Side-chain swaps in a nanobody designed against yeast RAM2

The target is Saccharomyces cerevisiae RAM2, the alpha subunit of protein farnesyltransferase/geranylgeranyltransferase type-1.

Target sequence: MEEYDYSDVKPLPIETDLQDELCRIMYTEDYKRLMGLARALISLNELSPRALQLTAEIIDVAPAFYTIWNYRFNIVRHMMSESEDTVLYLNKELDWLDEVTLNNPKNYQIWSYRQSLLKLHPSPSFKRELPILKLMIDDDSKNYHVWSYRKWCCLFFSDFQHELAYASDLIETDIYNNSAWTHRMFYWVNAKDVISKVELADELQFIMDKIQLVPQNISPWTYLRGFQELFHDRLQWDSKVVDFATTFIGDVLSLPIGSPEDLPEIESSYALEFLAYHWGADPCTRDNAVKAYSLLAIKYDPIRKNLWHHKINNLN

Starting nanobody (numbered sequentially, not by an antibody scheme): EVQLVESGGGLVQAGGSLRLFCAASGFIFSIYAMAWLRQAPGKRREWVALITSGGSTDYADSVKDRFTISRDNAKNTVSLQMNSLKPEDTAIYFCARDLTTYYDSSGSEFDYWGQGTQVTVSS

Predicted complex (target, then binder):
């Protein structure tokens, strides 16, 4: 890091009410100096290499401070317009941001700033984004901000060519990863204007195969329900998915509802929930839905019994 | 600032060996694939070898079984061991950062290059 001379700059003190000053008594002298310099340079509208470096130092100690991110963006926009190679300038800024991201994995302002850089970039590249995205998802496969940024990239670049395979790989690594299942749905909703019957059949098979491996996994059951809701008029799967789901509950629907001790174990309470939802949508099968919700409330998911009673009430 | 600095080039007789090194700085080295390319006089730059962030390797047919690419993530270096050198291996060798090896090697894209190191193989 270069050391810049700020001897010509008079730091501006923190101007807060008395109560705020008392709450901020724990600020270090270094922090107060950095912020004082920043206020001074902002007031002077200085868009310079030393101002850029100052914002990096402040982000290192206070990465959630929105005003400093906005000031840095203004400096970058000004300095890139004077650069002989605008693409190289912005690529260097993105490389710096990768380092900040590694050191601040849960800071969402980084991703908002990154979007702003890509919108400014004369030749942005989705391929350049993939290494840092992979690193951050490998570190925390449920990081909502990183997944949101990846979805934004797909839409911004209009590029979904790798997303189905990527979601598949993550599901193979951890079949319980709901973020990967959600991203797979994002692909089907956004990537194609027309989905073929072969593609839909292959997707149903994928879902059923994953359910068969771990029947008590909520993610593929929720995915199946959502997929069926979105593509219902094109699927005509109703008997196939009902027959499939039924295999996970045995004959429990043919038994009288007694005490929980009289009911058998089942392979999946989520299968029972799926069937209840499916049957509740059709007046001809609503009695089956009421029974399935009752069984969930009594034995197979009693922790959520108030939800199941609410579902029954809405059917009647 | 991203920098890639090649070293280890020189003059060697045919059948000899050289080891090239590339020192990388200014980026998170461990998450990027790295490549060696070369350019002979009057020819287009050609791909030689690739090593992914995970350590998987791939080679051009012309150097397969003679060259070995490796990386040291602790030292931020990639190296190319070149054995059984031929006069046609004479070229400037470049280290490059490769963006596309995570998903599709057929779409390799290099965004940073070193200045290169000269390798000359005499007959």
């Amino acid at each position: 890091m270069e050391e810049y001379d700020y001897s010509d700059v008079k730091p501006l003190p923190i101007e807060t009410d008395l109560q705020d000053e008392l709450c901020r008594i724990m600020y270090t002298e270094d922090y107060k100096r950095l912020m004082g310099l920043a206020r001074a340079l902002i007031s002077l509208n200085e868009l310079s290499p030393r101002a850029l470096q100052l914002t990096a130092e402040i982000i290192d100690v206070a990465p959630a401070f929105y005003t400093i991110w906005n000031y840095r963006f203004n400096i970058v926009r000004h300095m890139m317009s004077e650069s002989e190679d605008t693409v190289l300038y912005l690529n260097k800024e993105l490389d710096w941001l990768d380092e900040v991201t590694l050191n601040n994995p849960k800071n969402y302002q980084i991703w908002s700033y990154r979007q702003s850089l890509l919108k400014l970039h004369p030749s942005p590249s989705f391929k350049r984004e993939l290494p840092i995205l992979k690193l951050m998802i490998d570190d925390d496969s449920k990081n909502y901000h990183v997944w949101s940024y990846r979805k934004w990239c797909c839409l911004f670049f209009s590029d979904f060519q790798h997303e189905l395979a990527y979601a598949s790989d993550l599901i193979e690594t951890d079949i319980y990863n709901n973020s990967a299942w959600t991203h797979r749905m994002f692909y089907w909703v956004n990537a194609k204007d027309v989905i073929s019957k072969v593609e839909l059949a292959d997707e149903l098979q994928f879902i059923m195969d994953k359910i068969q491996l771990v029947p008590q996994n909520i993610s593929p059951w929720t995915y199946l329900r959502g997929f069926q809701e979105l593509f219902h008029d094109r699927l005509q799967w109703d008997s196939k998915v009902v027959d499939f789901a039924t295999t996970f509950i045995g004959d429990v629907l043919s038994l009288p509802i007694g005490s929980p001790e009289d009911l058998p174990e089942i392979e999946s309470s989520y299968a029972l929930e799926f069937l209840a939802y499916h049957w509740g949508a059709d007046p001809c099968t609503r009695d089956n839905a009421v029974k399935a919700y009752s069984l969930l409330a009594i034995k197979y998911d009693p922790i959520r019994k108030n939800l199941w009673h609410h579902k029954i009430n809405n059917l009647n | 600032e991203v920098q890639l600095v090649e070293s280890g080039g020189g003059l060697v007789q045919a059948g000899g060996s050289l080891r090239l090194f590339c020192a990388a700085s200014g980026f998170i080295f461990s998450i990027y694939a790295m490549a060696w390319l070369r350019q002979a006089p009057g020819k287009r730059r050609e791909w030689v070898a690739l090593i992914t962030s995970g350590g998987s390797t791939d080679y051009a047919d012309s150097v397969k079984d003679r060259f070995t690419i490796s990386r040291d993530n602790a030292k931020n270096t990639v190296s190319l061991q070149m054995n059984s050198l031929k006069p046609e291996d004479t070229a400037i060798y470049f280290c490059a950062r490769d963006l596309t090896t995570y998903y599709d090697s057929s779409g390799s894209e290099f965004d940073y290059w070193g200045q290169g190191t000269q390798v000359t193989v005499s007959s």

All structures and binding outcomes described here are computed, not measured.

1. I28L replaces the binder's CDR1 Ile28, which rests against target Asp98, Glu99 and Leu102. The variant is predicted to bind about as tightly as the starting design, which remains the parent sequence. Leu28 keeps target Asp98 and Leu102 but loses Glu99, and the binder's N-terminus leaves target Lys92 and Asp95. These similarly sized aliphatic residues seem interchangeable here.

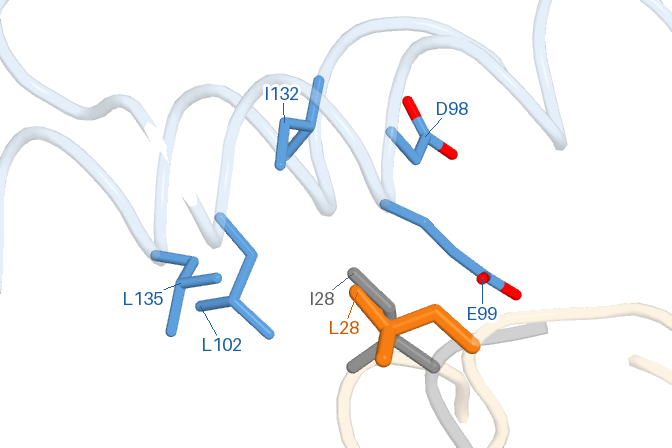
Binder swap I28L, with the old side chain in gray, the new in orange, and target residues including Asp98, Glu99 and Leu102 in blue. Only one of the repeated predictions is pictured each time, with dashes for its possible hydrogen bonds; some don't hold up in repeat predictions, and the text doesn't count them.

2. I31Y changes CDR1 Ile31, which lies against target Pro131 and Leu135. For this swap, the computed binding verdict is strongly unfavorable, and Ile31 stays. No reliable pose emerges, so the new contacts are unknown. This hydrophobic patch may lack room for a bulky ring with a polar tip.

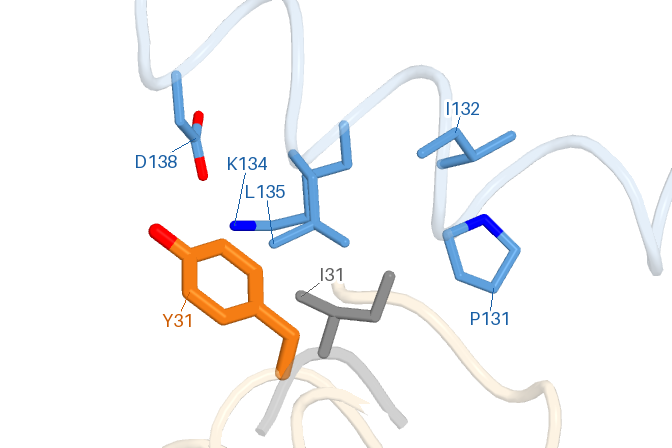
Binder swap I31Y, with target Pro131, Ile132 and Leu135.

3. I28L returns alongside S30K in CDR1 and T52R in CDR2. Ile28 meets target Asp98, Glu99 and Leu102, while the other two positions lack stable contacts. Once these swaps are introduced, modelled binding is neither tighter nor weaker, and none is kept. Leu28 again loses target Glu99, Lys30 grazes target Leu102, and Arg52 stays free. Gains elsewhere, including a hydrogen bond from binder Tyr102 to target Asp169, may offset lost N-terminal contacts.

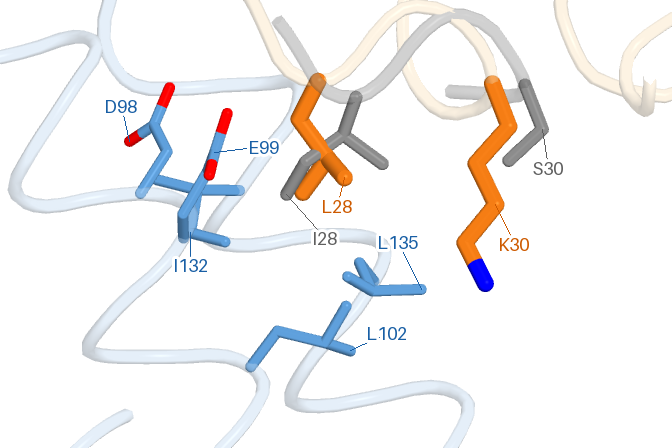
Binder swaps I28L and S30K, with target Asp98, Glu99 and Leu102.

4. This step combines Y32W (CDR1), S53E (CDR2) and S106L (CDR3). Tyr32 hydrogen-bonds to target Asp98 and touches Pro131; neither serine engages the target. Should the binder carry all three, its affinity is expected to rise sharply, and the variant becomes the parent sequence. Trp32 gives up the hydrogen bond and lies against target Arg128 and Pro131, while binder Phe27 gains contact with target Asp95. Glu53 only brushes target Lys134, and Leu106 has no partner. A broader ring covering the arginine and proline plausibly explains the gain, although Y32W is not tested alone.

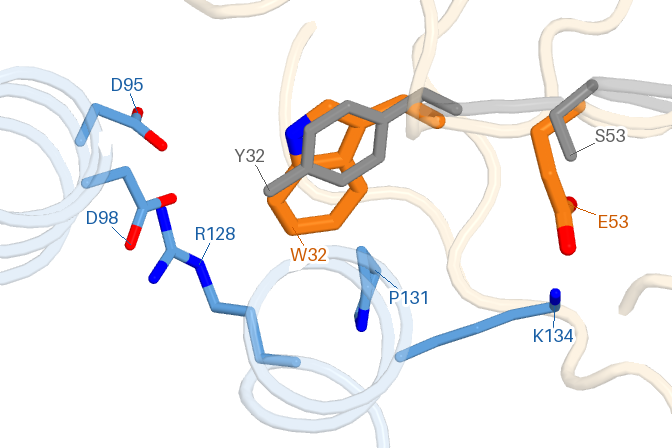
Binder swaps Y32W and S53E, with target Asp98, Arg128, Pro131 and Lys134.

5. I28L and E53S alter the isoleucine beside target Asp98, Glu99 and Leu102 and the glutamate skimming target Lys134. This variant is predicted to bind about as tightly as the parent sequence, which is retained. Contacts with target Glu99 and Lys134 disappear, as does the salt bridge from binder Asp111 to target Arg128, suggesting that none is essential here.

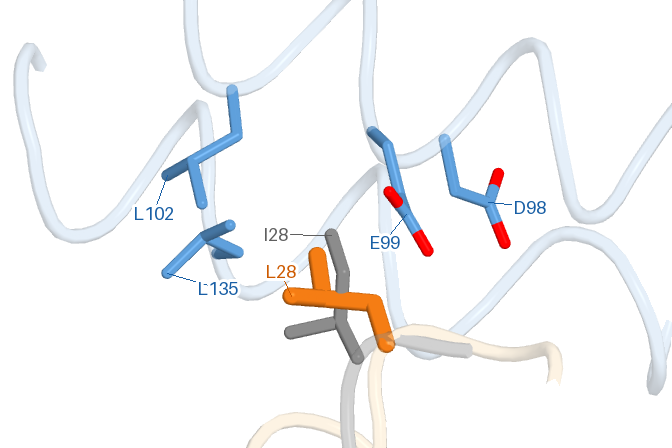
Binder swap I28L, with target Asp98, Glu99, Leu102 and Leu135.

6. E53S alone removes the glutamate that lightly touches target Lys134. The computed verdict on binding is neutral, so Glu53 stays. Ser53 makes no lasting contact. This reversal suggests that the gain in step 4 comes from Y32W, S106L or both.

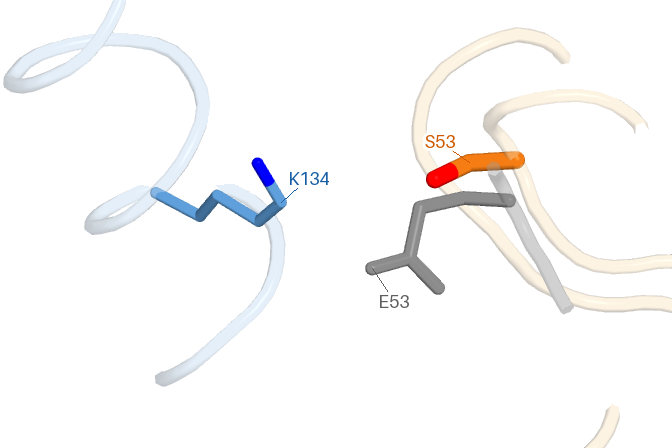
Binder swap E53S, with target Lys134.

7. G54E in CDR2 joins S105A and S108T in CDR3, all at positions without stable contacts. With these introduced, the nanobody is modelled as neither a tighter nor a weaker binder, and the parent sequence stands. Glu54 forms a salt bridge with target Lys134, and Thr108 grazes target Lys127. The new ion pair may barely repay the cost of displacing water.

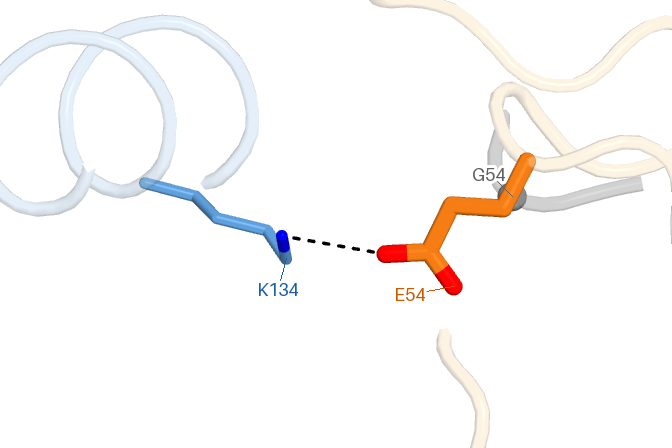
Binder swap G54E, with target Lys134.

8. I28L, T52R and G54E come together. Of the old residues, only Ile28 engages the target, at Asp98, Glu99 and Leu102. Should the binder carry this set, its predicted affinity rises, and all three are carried forward. Leu28 retains only target Leu102, and neither Arg52 nor Glu54 finds a steady partner. The contacts do not explain the gain, and each swap has already appeared in a neutral variant.

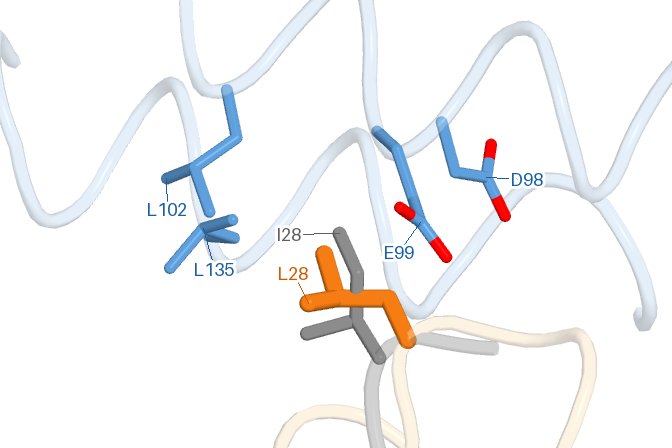
Binder swap I28L, shown with target Asp98, Glu99 and Leu102.

9. D58Y changes a CDR2 aspartate without target contacts, and Y102P replaces a CDR3 tyrosine that just reaches target Asp169. The variant is predicted to bind slightly more tightly than the parent sequence and replaces it. Neither new residue holds a contact, but binder Leu28 and Ile31 now meet target Asp98, and binder Glu53 settles against target Lys134. Proline may stiffen CDR3, though the two swaps cannot be separated.

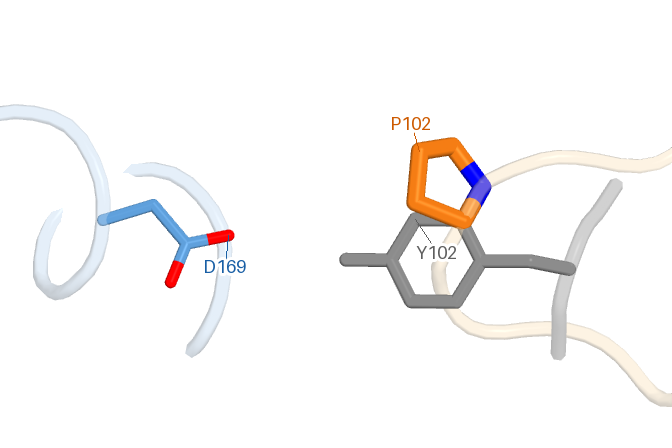
Binder swap Y102P, with target Asp169.

10. S30K, A35S, E54S, S105A and S108T span all three CDRs, at positions lacking steady contacts. For this group, the modelled binding verdict is slightly favorable, and all five enter the parent sequence. Only Lys30 gains a partner, target Leu102. Its methylene chain may extend the nonpolar contact there, but no single swap can be credited.

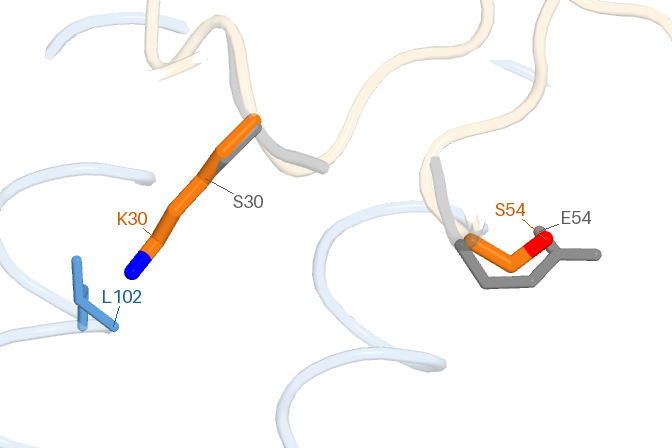
Binder swaps S30K and E54S, with target Leu102.

11. K30R, E53S and S54E replace the lysine on target Leu102, the glutamate now salt-bridged to target Lys134, and an unengaged serine. Once they are introduced, predicted binding is essentially unchanged, and they are set aside. Arg30 still lies on target Leu102, Ser53 loses the bridge, and Glu54 only skims target Lys134. Either long basic side chain seems adequate at position 30.

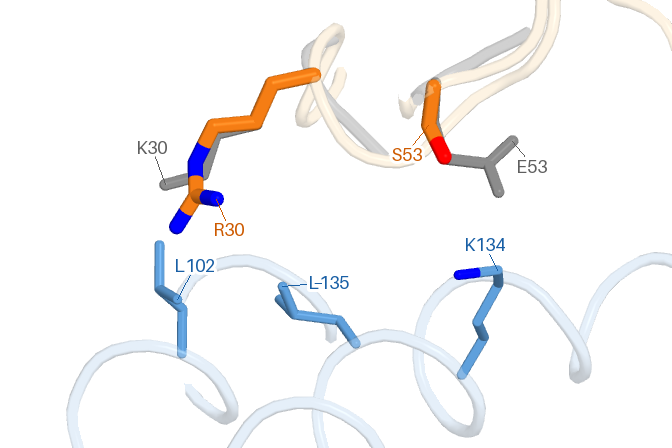
Binder swaps K30R and E53S, with target Leu102, Lys134 and Leu135.

12. A33S in CDR1 accompanies E53S and S54E. Among the old residues, only Glu53 contacts the target, at Lys134. Should the binder carry these swaps, its affinity is expected to hold steady, so the parent sequence stays. Neither new serine engages, Glu54 brushes target Lys134, and binder Tyr112 loses its hydrogen bond to target Asp95. That bond and the Glu53 salt bridge both appear dispensable.

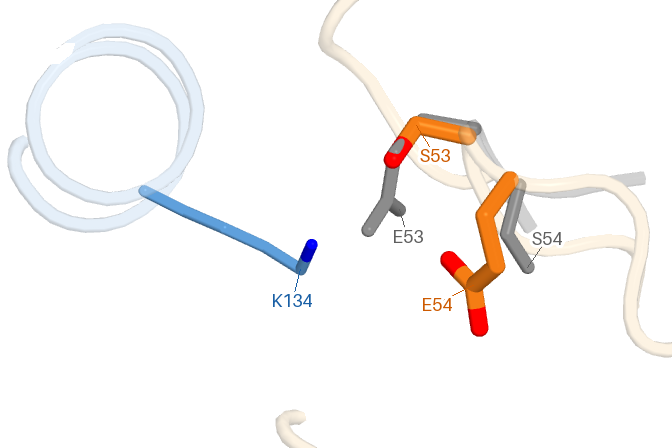
Binder swaps E53S and S54E, with target Lys134.

13. A105E puts a charge on a CDR3 position with no stable contact. The variant is computed to bind about as tightly as the parent sequence and is not adopted. Glu105 also has no partner, although binder Tyr112 gains a hydrogen bond to target Arg128. Position 105 probably faces solvent.

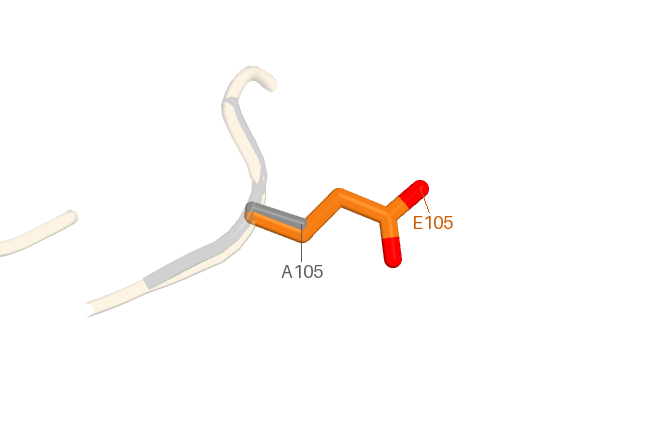
Binder swap A105E, with no target residue near enough to draw.

14. E53S and S54E are combined with T108E. Glu53 pairs with target Lys134, whereas binder Ser54 and Thr108 are unengaged. The predicted binding verdict is neutral, leaving the parent sequence in place. None of the new residues holds a contact, again suggesting that pairing with target Lys134 adds little.

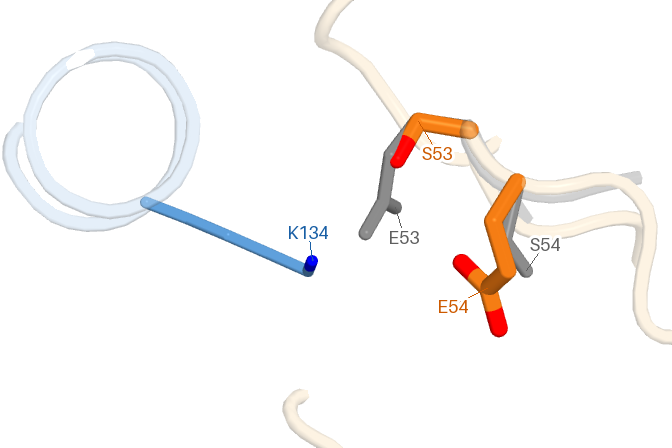
Binder swaps E53S and S54E, shown with target Lys134.

15. L99D and Y112N both alter CDR3. Leu99 lightly touches target Ser125, Lys127 and Arg128, and Tyr112 hydrogen-bonds to target Asp95. Once both are introduced, the nanobody is predicted to become a much weaker binder, and they are discarded. It cannot be placed reliably on the target. Aspartate may bury a charge or disturb the loop, and asparagine lacks tyrosine's reach and ring; either or both could be responsible.

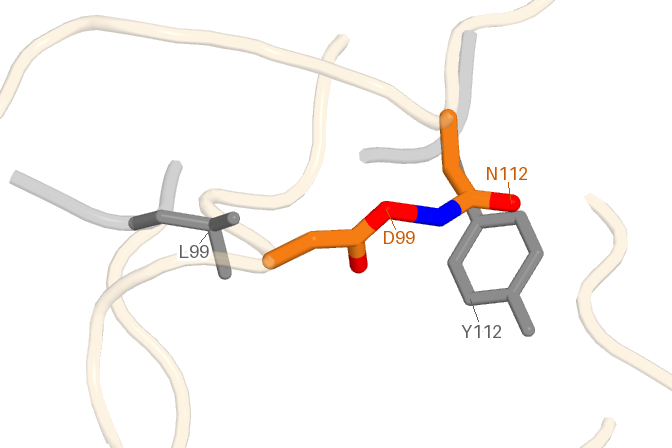
Binder swaps Y112N and L99D, with the old binder overlaid on the new pose and no target residue near enough to draw.

The best design overall comes from step 10. It has a confidently modelled interface and is predicted to bind far more tightly than the starting nanobody.

Final sequence: EVQLVESGGGLVQAGGSLRLFCAASGFLFKIWAMSWLRQAPGKRREWVALIRESGSTYYADSVKDRFTISRDNAKNTVSLQMNSLKPEDTAIYFCARDLTTPYDALGTEFDYWGQGTQVTVSS

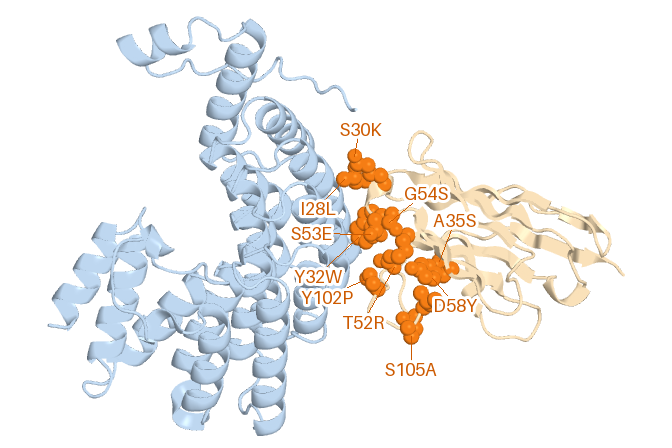
The final complex, with the target pale blue, the binder pale orange and side chains that differ from the start as orange spheres.

The predictions favor a largely nonpolar CDR1 against the target's helices. Binder position 31 suits isoleucine, which meets target Asp98, Pro131, Ile132 and Leu135. Tryptophan at 32, over target Arg128 and Pro131, accompanies the largest gain. Target Leu102 accepts isoleucine or leucine at binder position 28 and lysine or arginine at 30, while binder Phe27 covers target Asp95.

The favored CDR3 complements the target's charges. Binder Arg97 and Tyr112 engage target Asp95, binder Asp104 and Glu109 pair with target Lys127, and binder Asp111 pairs with target Arg128. Binder Tyr103 lies along target His162, Ala165, Tyr166 and Asp169. Most of these binder residues are never swapped, so their value is inferred from the structure. Acids near target Lys134 appear optional. The predictions argue against tyrosine at position 31, and against exchanging binder Leu99 and Tyr112 together for short charged or polar side chains.